The starting design was an 89-residue helical minibinder directed against an archaeal NirD, the small subunit of nitrite reductase.

Target sequence: MVFIEVCSRYEIDKDSSKFININNKELALFNIDNEFFAVDNTCPHQGGSLSEGEIHQEEVTCPLHCWMFNIKSGQCLNIPSIKVKTYKIKVENEKILVDL

Starting design: MLSIEEIVRIILEEGDRVRGRSLEERYTAMYRVFRELFRYFYEREERLRENGEENSEEYRQAEENHQALIELYHAFVEEYRRERRRERQ

Structure prediction before any mutation:
Amino acid sequence: MVFIEVCSRYEIDKDSSKFININNKELALFNIDNEFFAVDNTCPHQGGSLSEGEIHQEEVTCPLHCWMFNIKSGQCLNIPSIKVKTYKIKVENEKILVDL
Amino acid sequence: MLSIEEIVRIILEEGDRVRGRSLEERYTAMYRVFRELFRYFYEREERLRENGEENSEEYRQAEENHQALIELYHAFVEEYRRERRRERQ
Repeated sequence: MVFIEVCSRYEIDKDSSKFININNKELALFNIDNEFFAVDNTCPHQGGSLSEGEIHQEEVTCPLHCWMFNIKSGQCLNIPSIKVKTYKIKVENEKILVDL
Repeated sequence: MLSIEEIVRIILEEGDRVRGRSLEERYTAMYRVFRELFRYFYEREERLRENGEENSEEYRQAEENHQALIELYHAFVEEYRRERRRERQ
């Protein structure tokens, strides 16, 4: 378990997302009601960017073909057999750290 | 299969049902309609692919109607964003 600092918690506004590329991994970080979540940024369908998707409550919609994912679980809401990988996060000293 | 006309009717009927509610209440209601319509097309396309019918006219038509739904969703999101900006000003 290796937590790596990726940004300040203040770089992601409430109900917003941020693209992070670190250690050859592309992540979408989300601030949902002041809790933070990380998923793979690449939509498993055809490579859309989840950090550019529209956020509604705890869900994000990929902008290419509107696959919708639960941000907390990674579950695709349109196709139940599909998930996007999620990552453990912690906040220390106002910094967001992710377990890659 | 849902036609484009049926898709538009479903969307407009929900819009009418929530007329007069707050912006966020209307957006939530409409988002749920779009989510179910997207699920319908993804499930239909997957069944056709599993049956080896991805080159069929039925699959092509599903993709066309699904693309129309995508365009309707994007237009809806853009209108919501414009309304949200107006309320914050």

The binder lay against the target's strands and loops with its second and third helices. From helix 2, Tyr27, Thr28 and Tyr31 gathered around the target's His56, while Tyr31 and Arg35 engaged its Glu59 and Met68. Further along, the binder's Phe38 rested on the target's Cys66 and Met68, and its Arg39 and Tyr42 reached the loop from Leu77 to Pro80. From helix 3, Ile70, Tyr73 and His74 met the target between Thr61 and Met68, and Val77 and Arg81 met its Glu54.

All structures and binding changes described here are computational predictions, not experimental observations. Each step made one or more replacements in the parent sequence, the best design up to that point, and was judged against it.

## Step 1: Y42M + R81M

Y42M + R81M left the modelled interface about level. The binder's Tyr42 had hydrogen-bonded to the backbone of the target's His65 and touched Trp67, Asn78 and Ile79. Methionine kept the packing and added Cys66, while the binder's His66 took up a bond to the His65 backbone. At position 81, the salt bridge to the target's Glu54 disappeared, and the binder's Tyr73 and His74 also lost hydrogen bonds. These losses carried no evident net cost, but the parent sequence was kept.

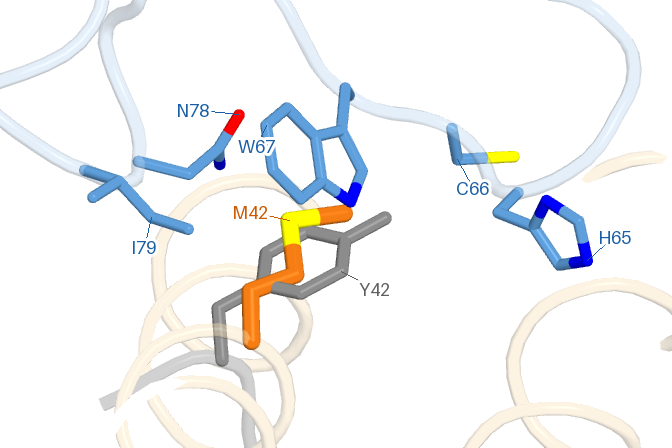
Y42M beside the target's His65, Trp67, Asn78 and Ile79, with the old side chain gray, the new one orange and target residues blue. Only one of the repeated predictions is pictured each time, with dashes for its possible hydrogen bonds; the discussion ignores those that don't recur across predictions.

## Step 2: F38Y + Y42L

With F38Y + Y42L, the modelled interface deteriorated. The variant could not be placed reliably on the target, so no new contacts could be read. The pair had altered both the binder's ring on the target's Cys66 and Met68 and its hydrogen bond to the His65 backbone, and this step alone could not apportion the damage.

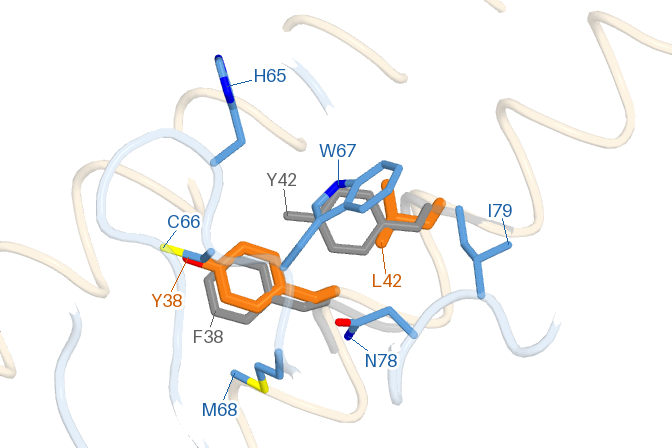
F38Y and Y42L with the target's His65 to Met68, Asn78 and Ile79.

## Step 3: L12R + R39A

L12R + R39A made no appreciable difference to the modelled interface and was not retained. Position 12, on the binder's first helix, had no lasting contact with the target in either form. Arg39 had hydrogen-bonded to the backbone of the target's Leu77 and lain against Asn78 and Pro80, whereas alanine only grazed Asn78. The arginine seemed dispensable in this background.

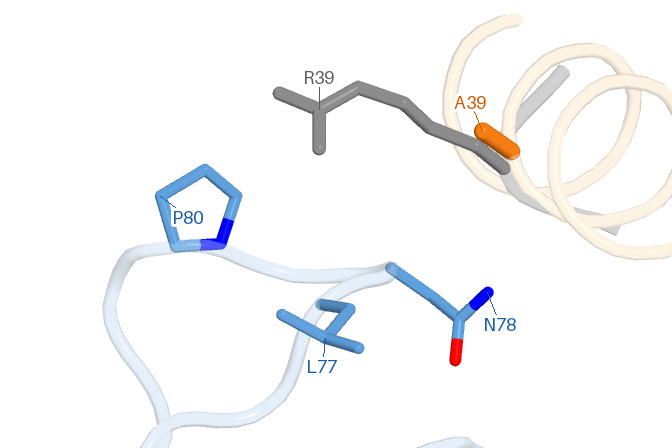
R39A near the target's Leu77, Asn78 and Pro80.

## Step 4: Y27R

The modelled interface improved with Y27R. The binder's tyrosine had simply leaned on the target's His56. Arginine preserved that contact while forming a salt bridge to Glu54 and a hydrogen bond to the backbone of Ile55. Its long, positively charged side chain probably suited a strand offering both a carboxylate and an accessible backbone carbonyl. This variant became the parent sequence.

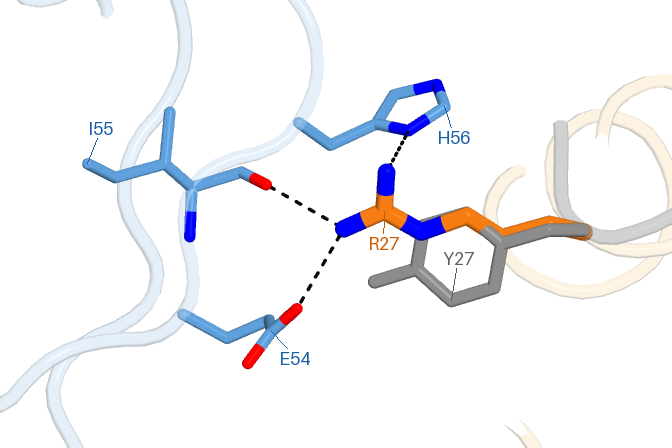
Y27R beside the target's Glu54, Ile55 and His56.

## Step 5: T28A + H66Q

After T28A + H66Q, the modelled interface was essentially unchanged. Shortening the binder's Thr28 removed most of its contact with the target's His56, and glutamine at binder position 66 gave up a marginal contact with the target's His65. Neither contact appeared to contribute much at this stage, and the parent sequence stood.

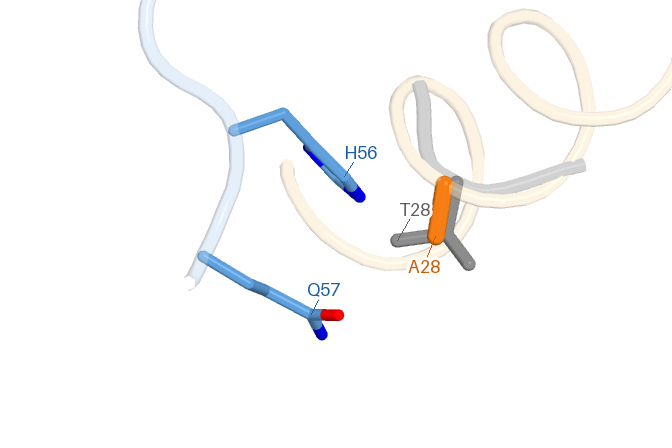
T28A near the target's His56 and Gln57.

## Step 6: Y42H

Y42H neither improved nor degraded the modelled interface. In the current parent sequence, Tyr42 lay against the target's Trp67 and Ile79; histidine touched Trp67 and Asn78 instead. The smaller ring apparently traded one loop contact for another of similar worth, and it was not adopted.

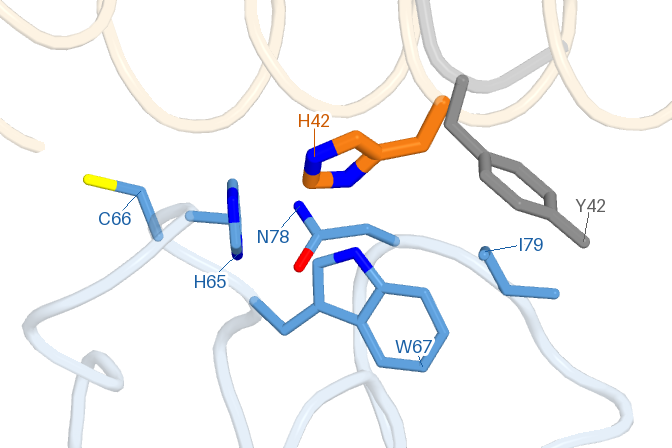
Y42H with the target's Trp67, Asn78 and Ile79.

## Step 7: Y31E + R39L

The pair Y31E + R39L caused the modelled interface to deteriorate. The binder's Tyr31 had spanned the target's His56, Glu59 and Met68 and hydrogen-bonded to Glu59, but glutamate scarcely reached the surface. Leu39 lost the bond to the target's Leu77 backbone. The binder's Arg27 and His74 also lost their backbone hydrogen bonds, and its Phe38 left Met68. Exchanging a well-seated ring for a negative charge near Glu59 was a plausible cause, although Y31E was not tested alone.

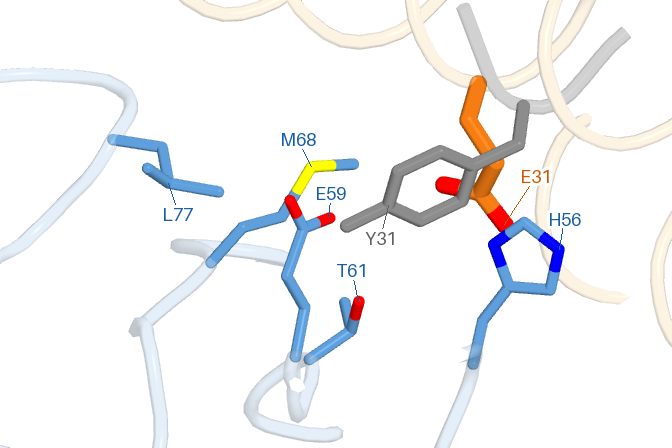
Y31E among the target's His56, Glu59, Thr61 and Met68.

## Step 8: F38Y

On its own, F38Y made the modelled interface deteriorate. As in step 2, no dependable binding arrangement emerged. The binder's phenylalanine had sat on the target's sulfur-containing Cys66 and Met68, and tyrosine differs from it only by a hydroxyl. This largely nonpolar patch may have lacked either room or a partner for that group.

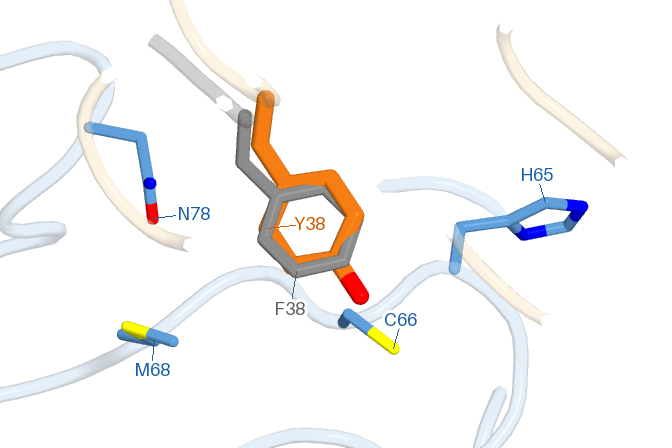
F38Y beside the target's Cys66 and Met68.

## Step 9: R39G

The modelled interface held steady under R39G. Glycine abandoned the hydrogen bond to the target's Leu77 backbone and made only faint contact with Asn78. In agreement with step 3, the binder's Arg39 seemed to add little here, but removing it brought no gain and it stayed.

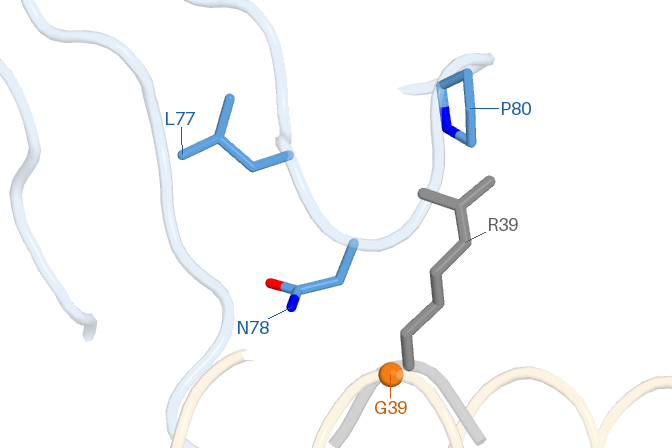
R39G near the target's Leu77, Asn78 and Pro80.

## Step 10: Y42N + Q67N + R81H

With Y42N + Q67N + R81H, the modelled interface improved greatly. The binder's Tyr42 had rested on the target's Trp67 and Ile79; the shorter asparagine hydrogen-bonded to Asn78 and packed against it and Ile79. His81 replaced the arginine's salt bridge to the target's Glu54 with a hydrogen bond and close packing. Binder position 67 remained without a stable contact, while its Thr28 gained a hydrogen bond to the target's His56.

Compact polar side chains may have fitted both ends of the site better, but no single replacement could be credited. All three entered the parent sequence.

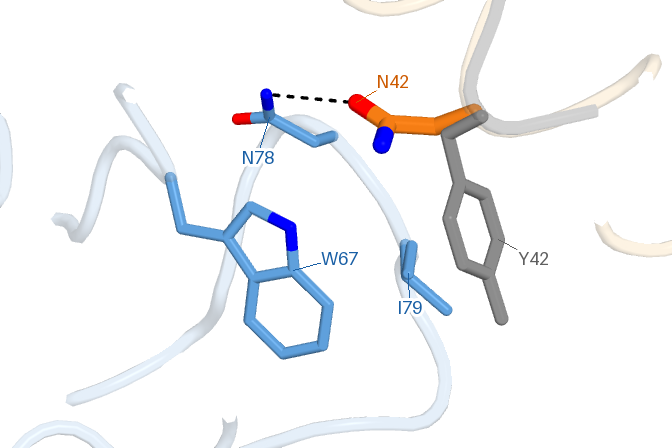
Y42N with the target's Trp67, Asn78 and Ile79.

## Step 11: R39A

When R39A was made in the new parent sequence, the modelled interface deteriorated. The binder's arginine had bonded to the target's Leu77 backbone and lain against Pro80, and alanine merely brushed Asn78. Similar truncations had been tolerated in steps 3 and 9, so the value of this side chain evidently depended on its surroundings, perhaps on the smaller residue now one turn away at position 42.

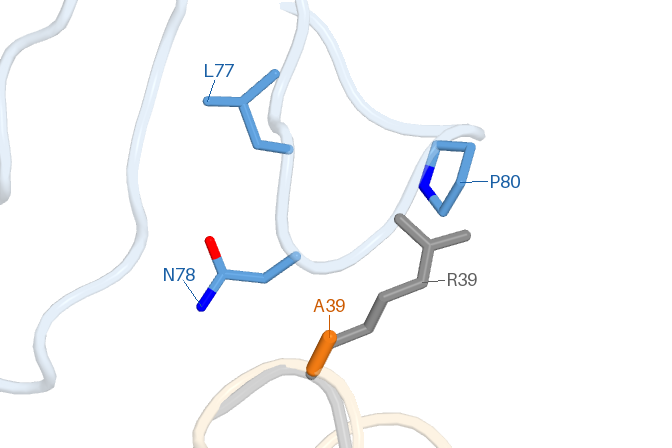
R39A beside the target's Leu77, Asn78 and Pro80.

## Step 12: T28H + R39A

T28H + R39A produced a severe deterioration of the modelled interface. The binder's His28 hydrogen-bonded to and packed against the target's His56, much as threonine had, while Ala39 had no persistent contact with the target. The result was poorer than with R39A alone, suggesting that histidine was a burden in this combination, though its contacts did not show why.

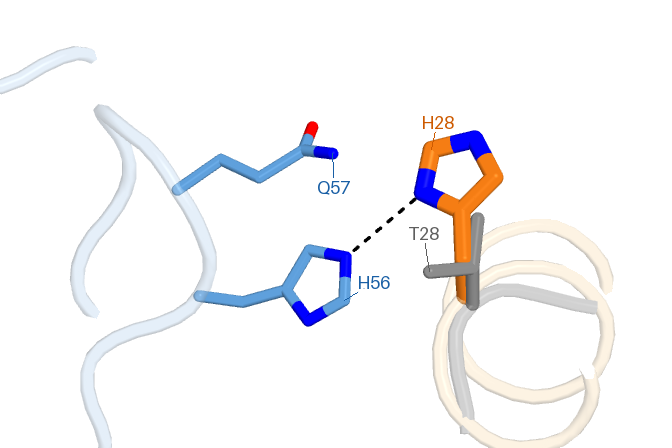
T28H next to the target's His56 and Gln57.

## Step 13: F38A

The modelled interface deteriorated sharply with F38A. Alanine could not reach the target's Cys66 and Met68 and only skimmed Asn78, and the binder's Arg39 came away from Pro80. Taken with step 8, this suggested that position 38 needed a large nonpolar side chain to cover the patch, without an added polar tip.

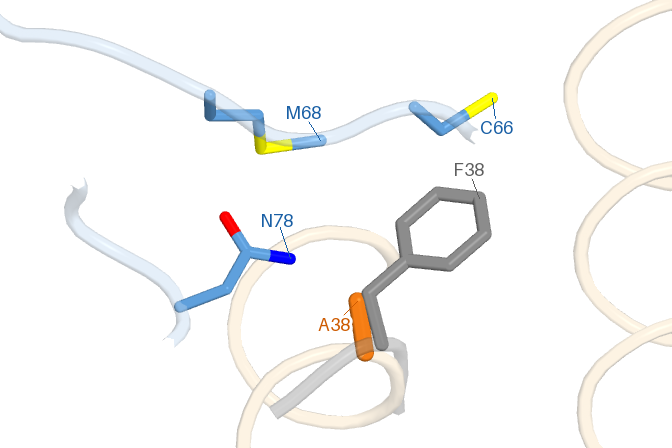
F38A with the target's Cys66, Met68 and Asn78.

## Step 14: N42T

N42T left the modelled interface much as it was. Threonine, also small and polar, maintained the hydrogen bond to the target's Asn78 and the contact with Ile79, and added Trp67. Elsewhere, the binder's Glu46 and His66 gained contacts while its Arg35 and Arg39 lost some. Threonine thus looked like a fair substitute, but asparagine remained in the parent sequence.

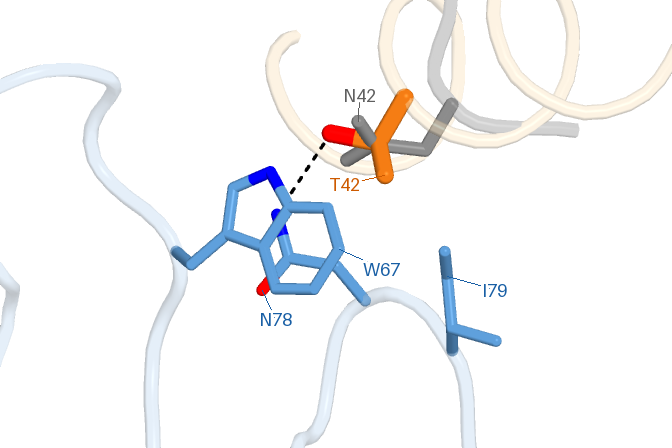
N42T beside the target's Trp67, Asn78 and Ile79.

## Step 15: T28H + R39P

Under T28H + R39P, the modelled interface improved. Proline gave up the arginine's contacts with the target's Leu77 and Pro80 and settled against Met68 and Asn78. The binder's His28 only grazed the target's His56 and Gln57, without threonine's hydrogen bond. Further contacts were lost between binder and target: Phe38 with Met68, Asn42 with Ile79, and the hydrogen bond of Tyr73 with Thr61.

This variant differed from that of step 12 only in having proline for alanine, which pointed to proline as the useful replacement. Its compact ring may have fitted against Met68, or its tendency to bend a helix may have reseated the binder; the contacts alone did not explain the gain. Both replacements were carried forward.

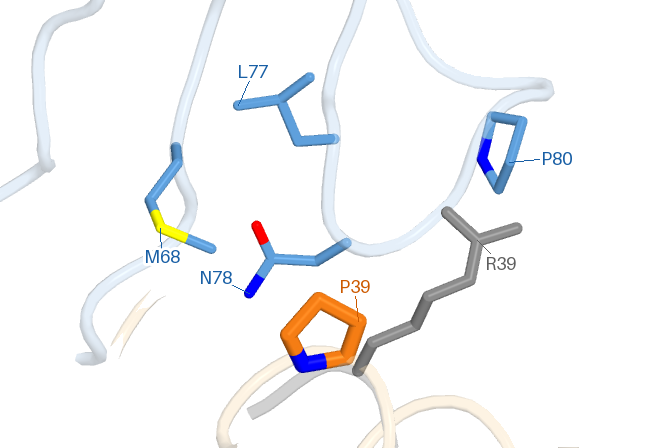
R39P with the target's Met68, Leu77, Asn78 and Pro80.

## Step 16: N42I

N42I led the modelled interface to deteriorate. Isoleucine touched the target's Trp67, Asn78 and Ile79 but could not hydrogen-bond to Asn78. The binder's Phe38 and Glu46 gained packing, while its Pro39 left the target's Met68. The broader nonpolar contact apparently failed to make up for the lost bond and the disturbed proline.

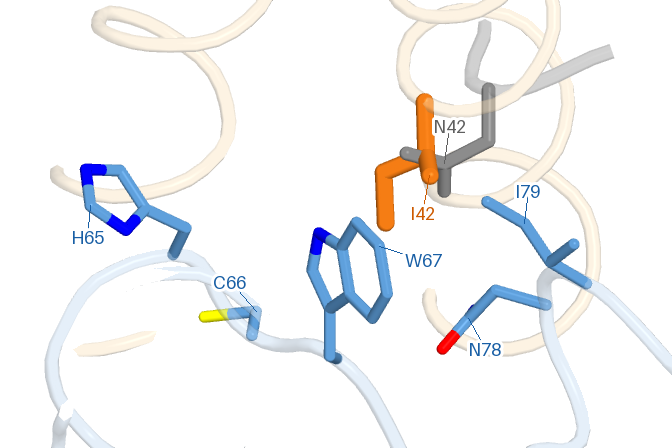
N42I near the target's Trp67, Asn78 and Ile79.

## Step 17: R35E

With R35E, the modelled interface deteriorated drastically. No trustworthy complex was obtained. The binder's Arg35 had formed a salt bridge with the target's Glu59 and laid its side chain along Met68 and Leu77. Reversing the charge would be expected to turn attraction into repulsion, and the shorter glutamate would also cover less of those nonpolar residues.

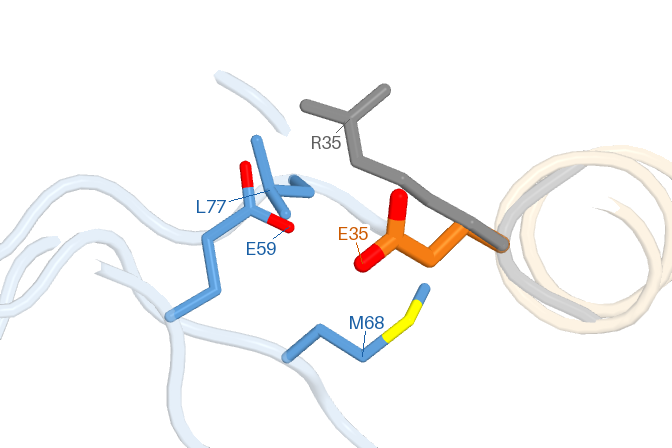
R35E, laid onto the earlier design's pose, with the target's Glu59, Met68 and Leu77.

## Step 18: N42L

A steep deterioration of the modelled interface followed N42L. Leucine, close to asparagine in shape but nonpolar, lay against the target's Trp67 and Asn78 without a hydrogen bond, and the binder's Pro39 again lost Met68. This reinforced the case for a polar residue here in the later designs, although the contacts left unclear why leucine fared worse than isoleucine.

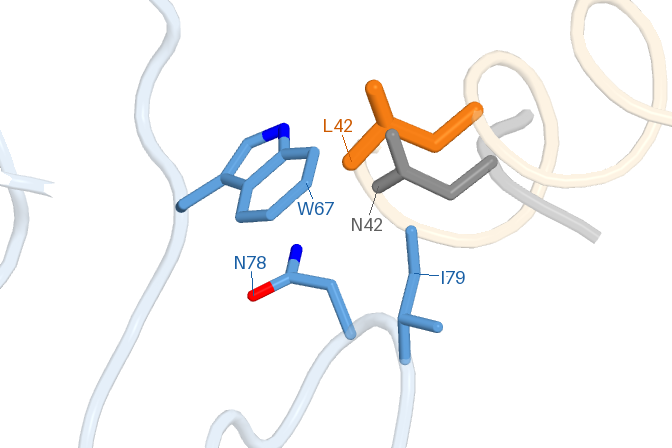
N42L beside the target's Trp67, Asn78 and Ile79.

## Step 19: R27S + P39Y + N42Q

After R27S + P39Y + N42Q, the modelled interface deteriorated heavily. The binder's position on the target became too uncertain to assign contacts. Serine was presumably too short to reproduce the bonds of Arg27 to the target's Glu54 and Ile55, tyrosine put a bulky ring where proline had met Met68 and Asn78, and glutamine lengthened the side chain that had bonded to Asn78. Their separate effects could not be resolved.

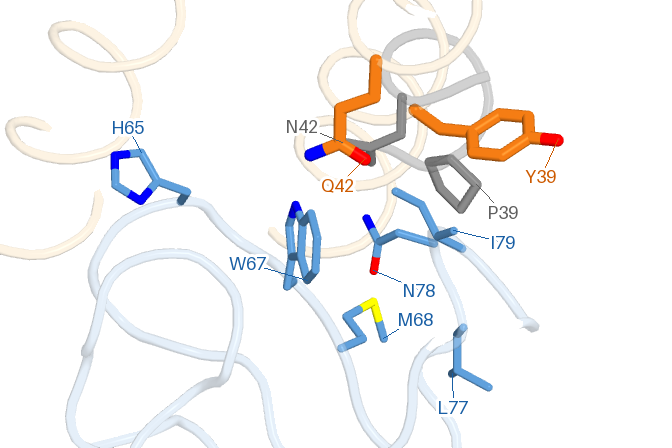
P39Y and N42Q with the target's Trp67, Met68, Leu77, Asn78 and Ile79.

## The final design and the target's preferences

The best design overall was that of step 15, carrying Y27R + T28H + R39P + Y42N + Q67N + R81H. Its interface was modelled with confidence, and its predicted binding was far better than that of the starting design.

Final design: MLSIEEIVRIILEEGDRVRGRSLEERRHAMYRVFRELFPYFNEREERLRENGEENSEEYRQAEENHNALIELYHAFVEEYHRERRRERQ

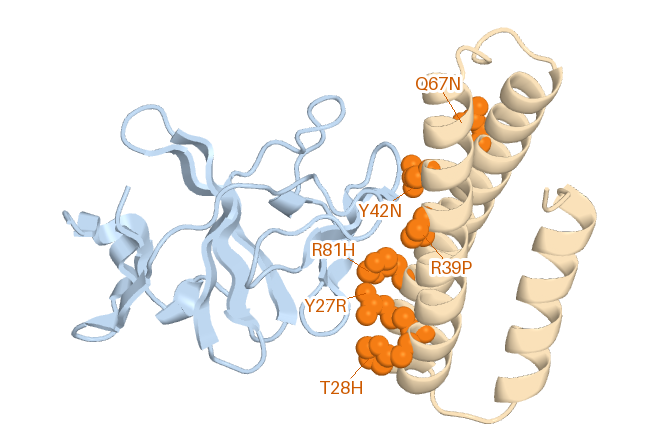
The final complex, with the target pale blue, the binder pale orange and the side chains that differ from the start as orange spheres.

The predictions favored a binder that answered the target's acidic strand residues with positive charge on helix 2: arginine at position 27 for Glu54 and the Ile55 backbone, and arginine at 35 for Glu59. Between them, Tyr31 supplied a ring for the target's His56 and Met68 and a hydroxyl for Glu59. Phenylalanine at 38 suited the patch at Cys66 better than either alternative tried. At the target's Asn78 loop, the later designs favored a small hydrogen-bonding residue at 42, asparagine or threonine, with proline at 39 in the best combination.

On helix 3, the binder's Ile70, Tyr73 and His74 covered the target from Thr61 to Cys66, and its Val77 and His81 met Glu54. Of these, only position 81 was varied, and never alone, so their individual importance remained open.

The predictions argued against negative charge facing the target's Glu59, against shrinking Phe38 or adding a hydroxyl to it, and against replacing Asn42 with leucine or isoleucine. Alanine at 39 was tolerated early but disfavored later, so a contact that seemed expendable in one sequence could not be assumed expendable in the next.